The target was 7-carboxy-7-deazaguanine synthase (QueE) from *Hyperthermus butylicus*. Its binding site consisted mostly of loops, bordered by helical residues, and the binder was an 88-residue helical miniprotein. All structures and binding effects were predicted computationally, not measured experimentally.

Target sequence: MSRSARRKTSALNTVLRVVEVFASIQGEGPFTGTYSVFVRLAGCNLRCPFCDTRYAWSLEAGKPLGVEELVEEIARYEPSLVVITGGEPLLQRHPLNSLVEGLESLGLRVQLETNGILPAPARDEQLWRVYHVVSPKDVPVRVPGAKLHPSWVDYARATGRAWFKFLVANEQHVREVAEYVAKLGIPRSRVYIMPLTPEKLDMKELLELHSRIASLAVKWRLNFSPRLHLLVQLP

Starting binder: SDEFKKRFEEVVRKMEELIRRYEETGDEKYLEEALRLAEEAVRLARESGDPELISEALNLLAIVLFLKGRFEEADRVLEEAMKIWEEH

A model of the two together, with the target as the first chain:
């Protein structure tokens, strides 16, 4: 069996539960502003009170799509970045590695968004090679059961391909983040603070919150992540 | 106590190893054993009376239930974790 035939057979037998696929701008973290295709996977192992994608919590919310078909759909957008998000994408780890393999074979750049509860990629996984934005939910927002797996810090140090993004509402939250990352040995260059938007805000309030958190990022010498897609009214 | 926490951590470590083996092999037997350990972790956490341990154990149980395709059960377990946390 040829290498091409073996790859095709493996991809065809692998299925992801997908809530939505759409083009937009990456609005958060180190790749803010990049023309992206978002792949939202179903299922989440958290029930965050502030989650704005609750419709992705149940795996039943996703349609089963074959990995090969999904790769072809993504490729038609000609993205500069493929953002894999969800729920929690690592609940579908095995078929997710197959998707990454397919996307890499086309030279597409991939970023994963994760809450970091499940372990970081191993060296022999396709996920080892992609970028990760890890959003711990234990500090400062204290979502129950949201303990960051320690392997993410080791992975970030070994690869340089992970960043840590924290939702904050005020300076006390920023202080807690600073203490947390110092204790874990996460360098400031890998840390983003981002506005916690607990409810729908009008544009004036959203801009004021962004201004306040951005000023705190400067004061504490941390990176700032906007929620740019909200500011420009994109999905 | 410290003894509950140490035993809890040992059970969690074993469960994580089984999940890893499942991810490597696709063999459901590892998930069956991981489920047993996740249920033991919940029992230990409840005996401790520590709401944070209980919430952590319930999250771990939900992960195994998701991997086994038992989605409604996983949802109920995560809802329980939120309620316990809110009460404490």
């Amino acid at each position: 069996m040829s290498r091409s035939a073996r790859r095709k057979t493996s991809a065809l037998n692998t299925v992801l539960r997908v809530v939505e696929v759409f083009a937009s701008i990456q609005g958060e973290g180190p790749f803010t502003g990049t023309y992206s295709v978002f792949v939202r996977l179903a299922g989440c192992n958290l029930r965050c009170p502030f989650c704005d994608t609750r419709y992705a919590w149940s795996l039943e919310a996703g349609k089963p799509l074959g990995v090969e078909e999904l790769v072809e759909e993504i490729a038609r957008y000609e993205p500069s970045l493929v953002v894999i998000t969800g729920g929690e994408p690592l609940l579908q780890r095995h078929p997710l590695n197959s998707l990454v393999e397919g996307l890499e074979s086309l030279g597409l750049r991939v970023q994963l968004e994760t809450n970091g509860i499940l372990p970081a990629p191993a060296r022999d996984e396709q996920l080892w090679r992609v970028y990760h934005v890890v959003s711990p939910k234990d500090v400062p927002v204290r979502v129950p059961g949201a303990k960051l797996h320690p392997s993410w810090v080791d992975y970030a140090r070994a690869t340089g391909r992970a960043w840590f993004k924290f939702l904050v509402a005020n300076e006390q939250h920023v202080r807690e983040v600073a203490e947390y990352v110092a204790k874990l040995g996460i360098p400031r260059s890998r840390v983003y603070i981002m506005p916690l938007t607990p409810e729908k805000l009008d544009m004036k309030e959203l801009l004021e919150l962004h201004s306040r958190i951005a000023s705190l990022a400067v004061k504490w010498r941390l990176n700032f992540s906007p929620r740019l897609h909200l500011l420009v009214q994109l999905p | 106590s410290d003894e509950f926490k140490k035993r809890f951590e040992e059970v969690v470590r074993k469960m994580e190893e089984l999940i890893r083996r499942y991810e490597e092999t696709g063999d459901e037997k590892y998930l069956e054993e991981a489920l047993r350990l996740a249920e033991e972790a919940v029992r230990l956490a409840r005996e401790s009376g520590d709401p944070e341990l209980i919430s952590e154990a319930l999250n771990l149980l939900a992960i195994v239930l998701f991997l086994k395709g038992r989605f409604e059960e996983a949802d109920r377990v995560l809802e329980e974790a939120m309620k316990i946390w809110e009460e404490h």

In the starting lead, binder Ile63, Phe66 and Phe71 covered a nonpolar patch formed by target Leu59, Leu91 and Leu118. Binder Asn59 hydrogen-bonded to the backbone of target Asn45, binder Asp75 paired with target Arg47, and the end of the binder's fourth helix rested on target Pro49 and Pro144.

## R20Y+K68L

Neither Arg20, in binder helix 1, nor Lys68, in helix 3, had a steady target contact. The R20Y+K68L mutant ranked far lower than the starting design and could not be placed reliably on the target. The contacts did not explain this loss.

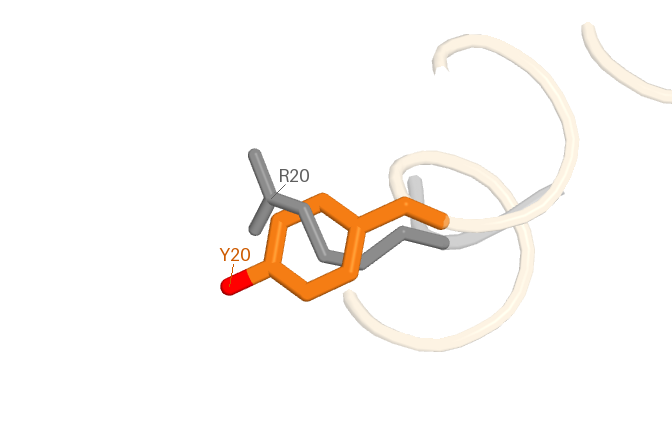
R20Y, with no target residue near enough to draw; close-ups show old side chains in gray, new ones in orange and target residues in blue. In every panel, a dashed line is a polar contact in that particular model; the text follows the consensus of the predictions, so the two can differ.

## F66Y+K68L

F66Y+K68L combined the same leucine with an added hydroxyl on binder Phe66, which lay against target Cys44, Asn45, Leu59 and Leu91. Predicted affinity was far lower, and no dependable binding mode emerged. Burying a hydroxyl beside leucines may have been costly, although its effect was not isolated.

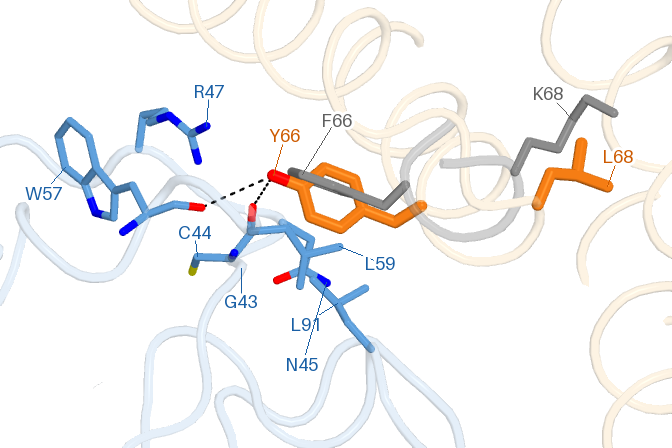
F66Y+K68L, shown with target Cys44, Asn45, Leu59 and Leu91.

## K68L+M82W

In K68L+M82W, the leucine accompanied replacement of binder Met82, which touched target Pro49 and Pro144 from helix 4. The mutant ranked slightly higher and became the current lead. Trp82 retained both prolines, reached target Arg47 and hydrogen-bonded to its backbone, while Leu68 had no steady partner. An indole plausibly suited this spot by offering both a flat face and a hydrogen-bond donor. The tolerance of K68L here also implicated the tyrosines in the earlier losses.

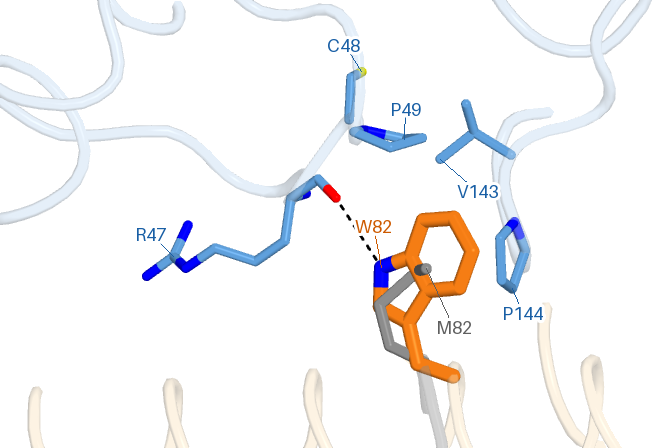
M82W among target Arg47, Pro49 and Pro144.

## E52D+W82M

E52D+W82M shortened binder Glu52, which formed a salt bridge with target Arg142, and removed the indole from the prolines. It ranked slightly lower than the current lead. Asp52 lost the bridge, and Met82 kept the packing without the hydrogen bond, so either polar interaction could have mattered.

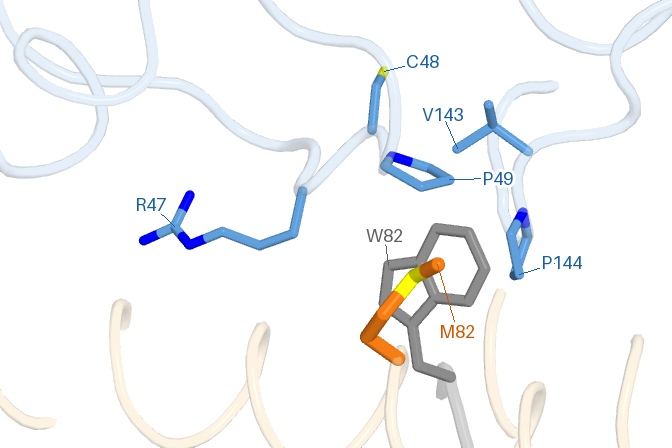
W82M beside target Arg47, Pro49 and Pro144.

## D75A+W82M

Two helix 4 partners of target Arg47 changed in D75A+W82M: Asp75, which paired with its charge, and Trp82, which bonded to its backbone. Predicted affinity was far lower, and the binder's placement became uncertain. Because methionine had been tolerated before, losing the salt bridge was the likelier cause.

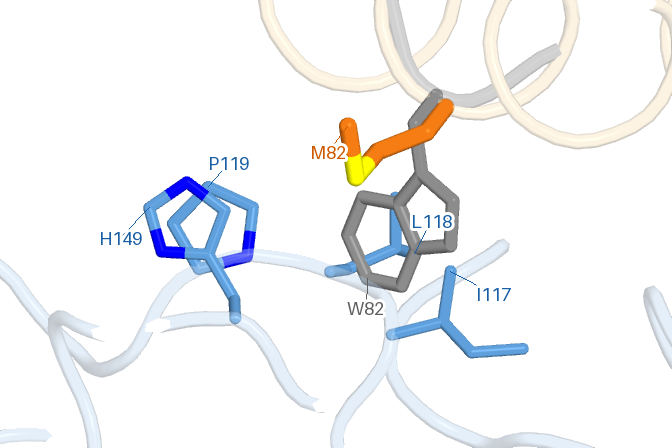
W82M, with the old binder superimposed on the new pose, near target Ile117, Leu118, Pro119 and His149.

## E16L+W82M

E16L+W82M coupled the methionine reversion with replacement of Glu16, a helix 1 residue hydrogen-bonded to target His149. The result was a slightly lower rank. The binder shifted, Leu16 found no steady partner, and Met82 met target Arg47 and Trp57 but left the prolines. Losing two hydrogen bonds may have loosened the original placement.

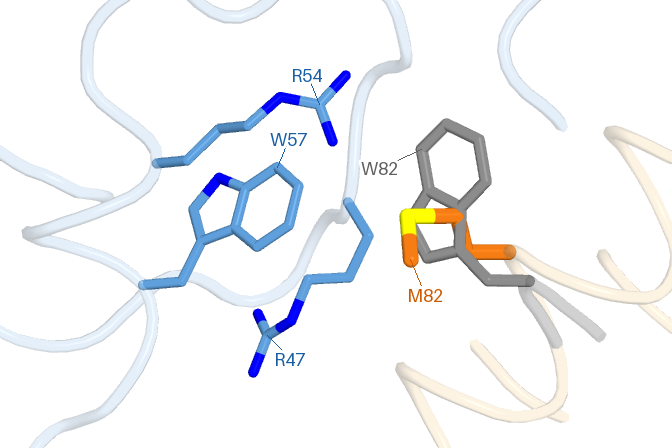
W82M, with the old binder superimposed on the new pose, near target Arg47, Arg54 and Trp57.

## I63M+W82M

Binder Ile63, in helix 3, sat against target Asn45, Leu91 and Leu118. With I63M+W82M, predicted affinity was lower. Met63 touched target Leu91, Arg93 and Leu118 in a shifted complex, where binder Met82 left the prolines and helix 1 lost its hydrogen bonds to target His94 and His149. Branched isoleucine perhaps positioned the helix better than flexible methionine, though the reversion could also have contributed.

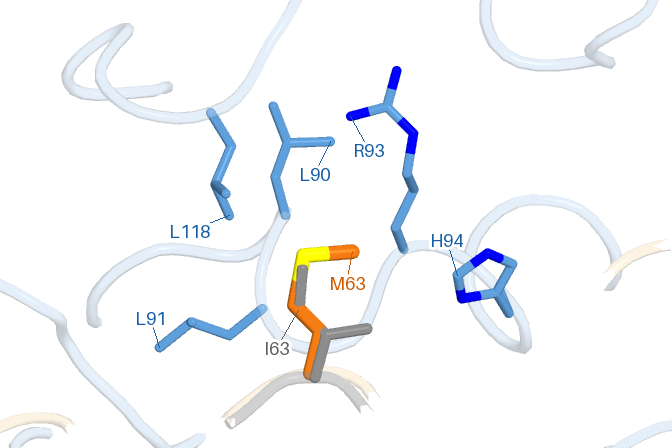
I63M, with the old binder superimposed on the new pose, near target Leu91, Arg93 and Leu118.

## E16L+A62S+F66L+L68Q+R70D

Of the residues changed in E16L+A62S+F66L+L68Q+R70D, Glu16 bonded to target His149 and Phe66 now touched target Gly43 and Leu91. Binder Ala62, Leu68 and the loop residue Arg70 lacked steady contacts. This mutant ranked higher, and all five mutations were carried forward.

Leu16 rested on target Pro119, Leu66 met target Asn45, and Ser62 grazed that asparagine. Binder Gln68 and Asp70 stayed unengaged, while Arg20 gained a salt bridge to target Asp124. Better seating of helix 1 was one possible explanation, but no single mutation could be credited.

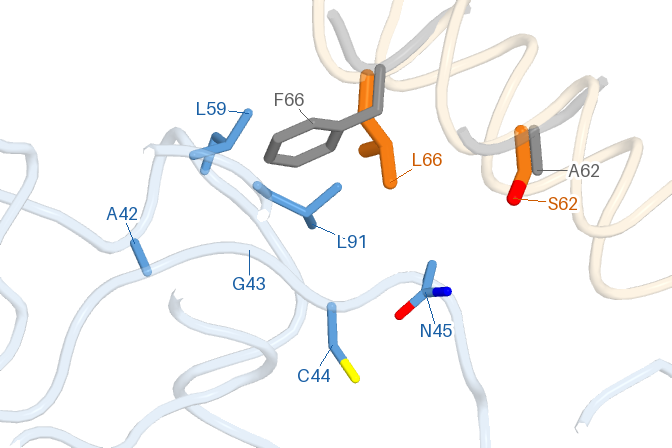
F66L+A62S facing target Asn45, Leu59 and Leu91.

## E24S+S62I+W82S

E24S+S62I+W82S altered binder Glu24, near the like-charged target Asp124; Ser62, beside target Asn45; and Trp82, against target Pro49, Val143 and Pro144. It ranked far lower. Ile62 pressed against target Asn45, Ser24 had no steady partner, and Ser82 only brushed target Arg47. Uncovering the prolines probably outweighed any relief of repulsion, although the added bulk at position 62 might also have hurt.

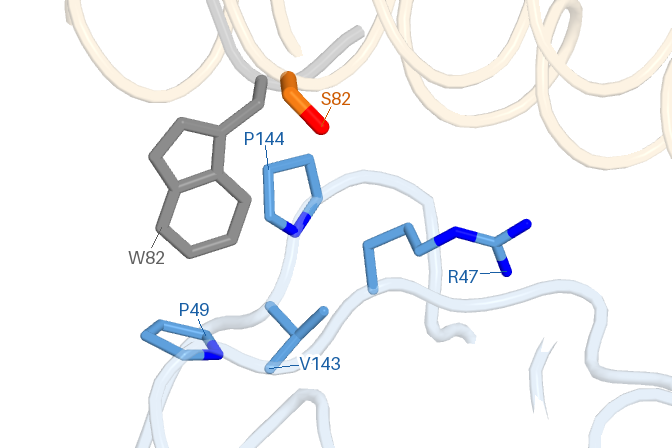
W82S with target Arg47, Pro49, Val143 and Pro144.

## E56Y+Q68K+F71W

In the current lead, Glu56 of helix 3 touched target Lys147, Gln68 had no steady partner, and Phe71 of helix 4 lay on target Leu59 and Glu60. E56Y+Q68K+F71W had higher predicted affinity and took over as the current lead. Tyr56 covered target Gly145 as well as Lys147, Trp71 kept its predecessor's partners, and the restored Lys68 remained free. The larger aromatic surfaces probably improved packing, but their contributions were not separated.

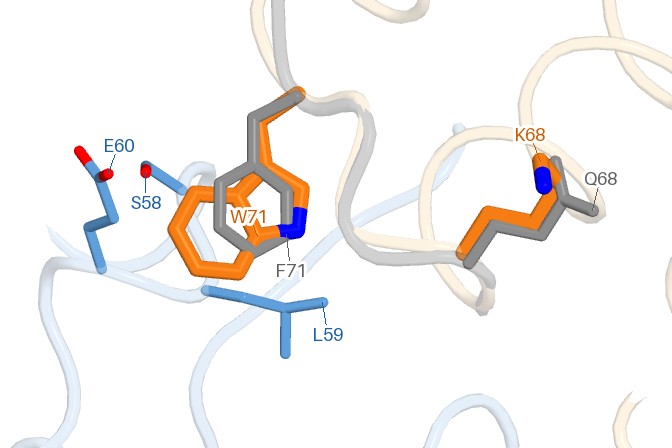
F71W+Q68K, shown with target Ser58, Leu59 and Glu60.

## E52D+A81S+W85Y

E52D+A81S+W85Y changed binder Glu52, by now without a steady contact, and two helix 4 residues. Ala81 skimmed target Pro144, while Trp85 lay against target Arg142 and Pro144 and hydrogen-bonded to the arginine's backbone. The rank was essentially unchanged, and the current lead was kept. Asp52 and Ser81 behaved like their predecessors, whereas Tyr85 retained only the proline contact. Either the hydrogen bond was dispensable, or new contacts with target Thr9 and Leu12 compensated.

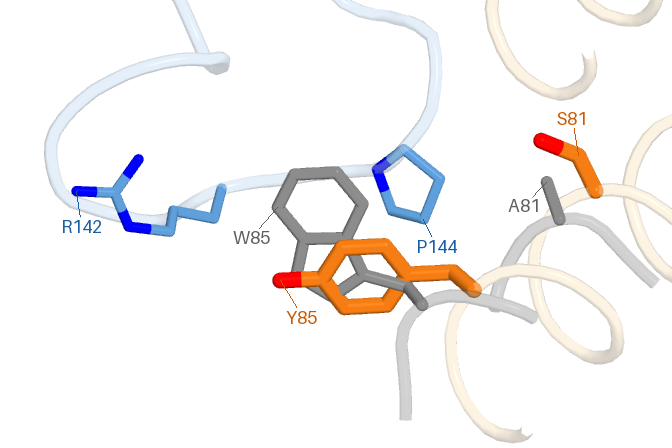
W85Y+A81S beside target Arg142 and Pro144.

## E24R+E28K+W85Y

E24R+E28K+W85Y paired the same tyrosine with charge reversals at binder Glu24, near target Asp124, and at Glu28, an unengaged residue in binder helix 2. Predicted affinity was about the same, and the mutations were not retained. Neither new basic residue held a target contact. Tyr85 kept the bond to the backbone of target Arg142 and the contact with target Pro144, suggesting that either aromatic could serve.

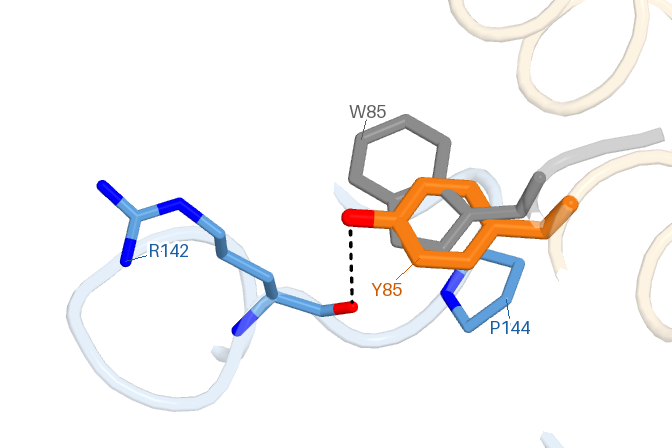
W85Y against target Arg142 and Pro144.

## E24R+E28K

E24R+E28K reversed the same two charges while leaving binder Trp85 intact. It ranked about level with the current lead, which stayed. Arg24 now formed a salt bridge with target Asp124, Lys28 remained free, and Trp85 lost its packing against target Arg142. The gain and loss may have offset each other.

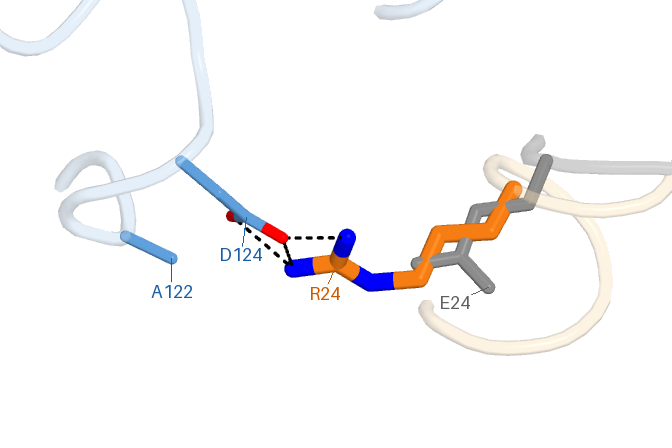
E24R near target Ala122 and Asp124.

## E24R

Alone, E24R replaced just the binder glutamate facing target Asp124. Predicted affinity hardly moved, and the mutation was not adopted. The salt bridge formed again, while binder Leu16 and Leu66 lost contact with target Pro119 and Asn45, respectively. Charge pairing here apparently added little, perhaps because water competed for both groups.

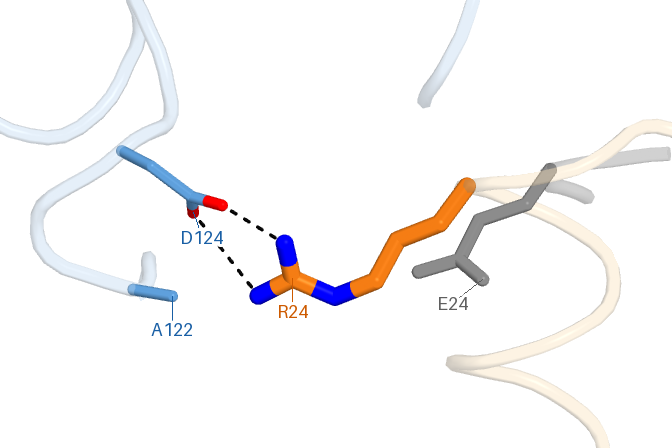
The single mutation E24R with target Ala122 and Asp124.

## The resulting interface

The best design overall was the lead established by E56Y+Q68K+F71W. It differed from the starting binder by E16L+E56Y+A62S+F66L+R70D+F71W+M82W and ranked far higher.

Final binder: SDEFKKRFEEVVRKMLELIRRYEETGDEKYLEEALRLAEEAVRLARESGDPELISYALNLLSIVLLLKGDWEEADRVLEEAWKIWEEH

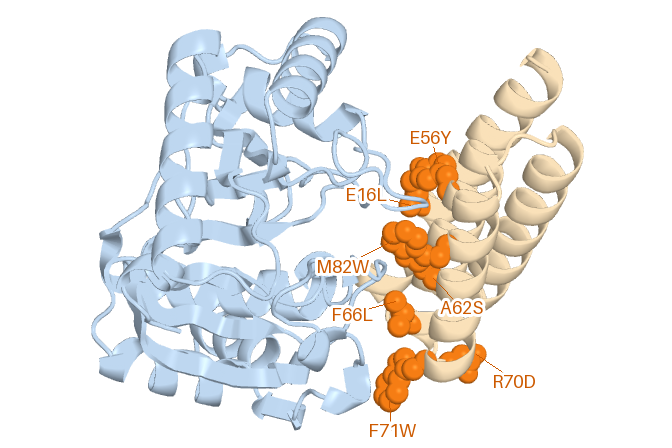
The final complex, with the target pale blue, the binder pale orange and side chains differing from the start as orange spheres.

The predictions favored an interface carried by binder helices 3 and 4. Nonpolar Ile63, Leu66 and Trp71 covered the target's leucines, Tyr56 lay over target Gly145 and Lys147, and Trp82 covered target Pro49 and Pro144, supported by tryptophan or tyrosine at binder position 85. Polar anchors joined binder Asn59 to target Asn45 and binder Asp75 to target Arg47, with binder Leu78 against both partners. From helix 1, Leu16 and Arg20 reached target Pro119 and Asp124.

The predictions disfavored tyrosine at binder positions 20 and 66, methionine at 63, loss of the acid at 75, and methionine or especially serine at 82, although each was tested only alongside other mutations. Reversing the charge at 24 brought no clear benefit. The favored binder thus combined broad nonpolar and aromatic packing with intact polar links to target Asn45 and Arg47.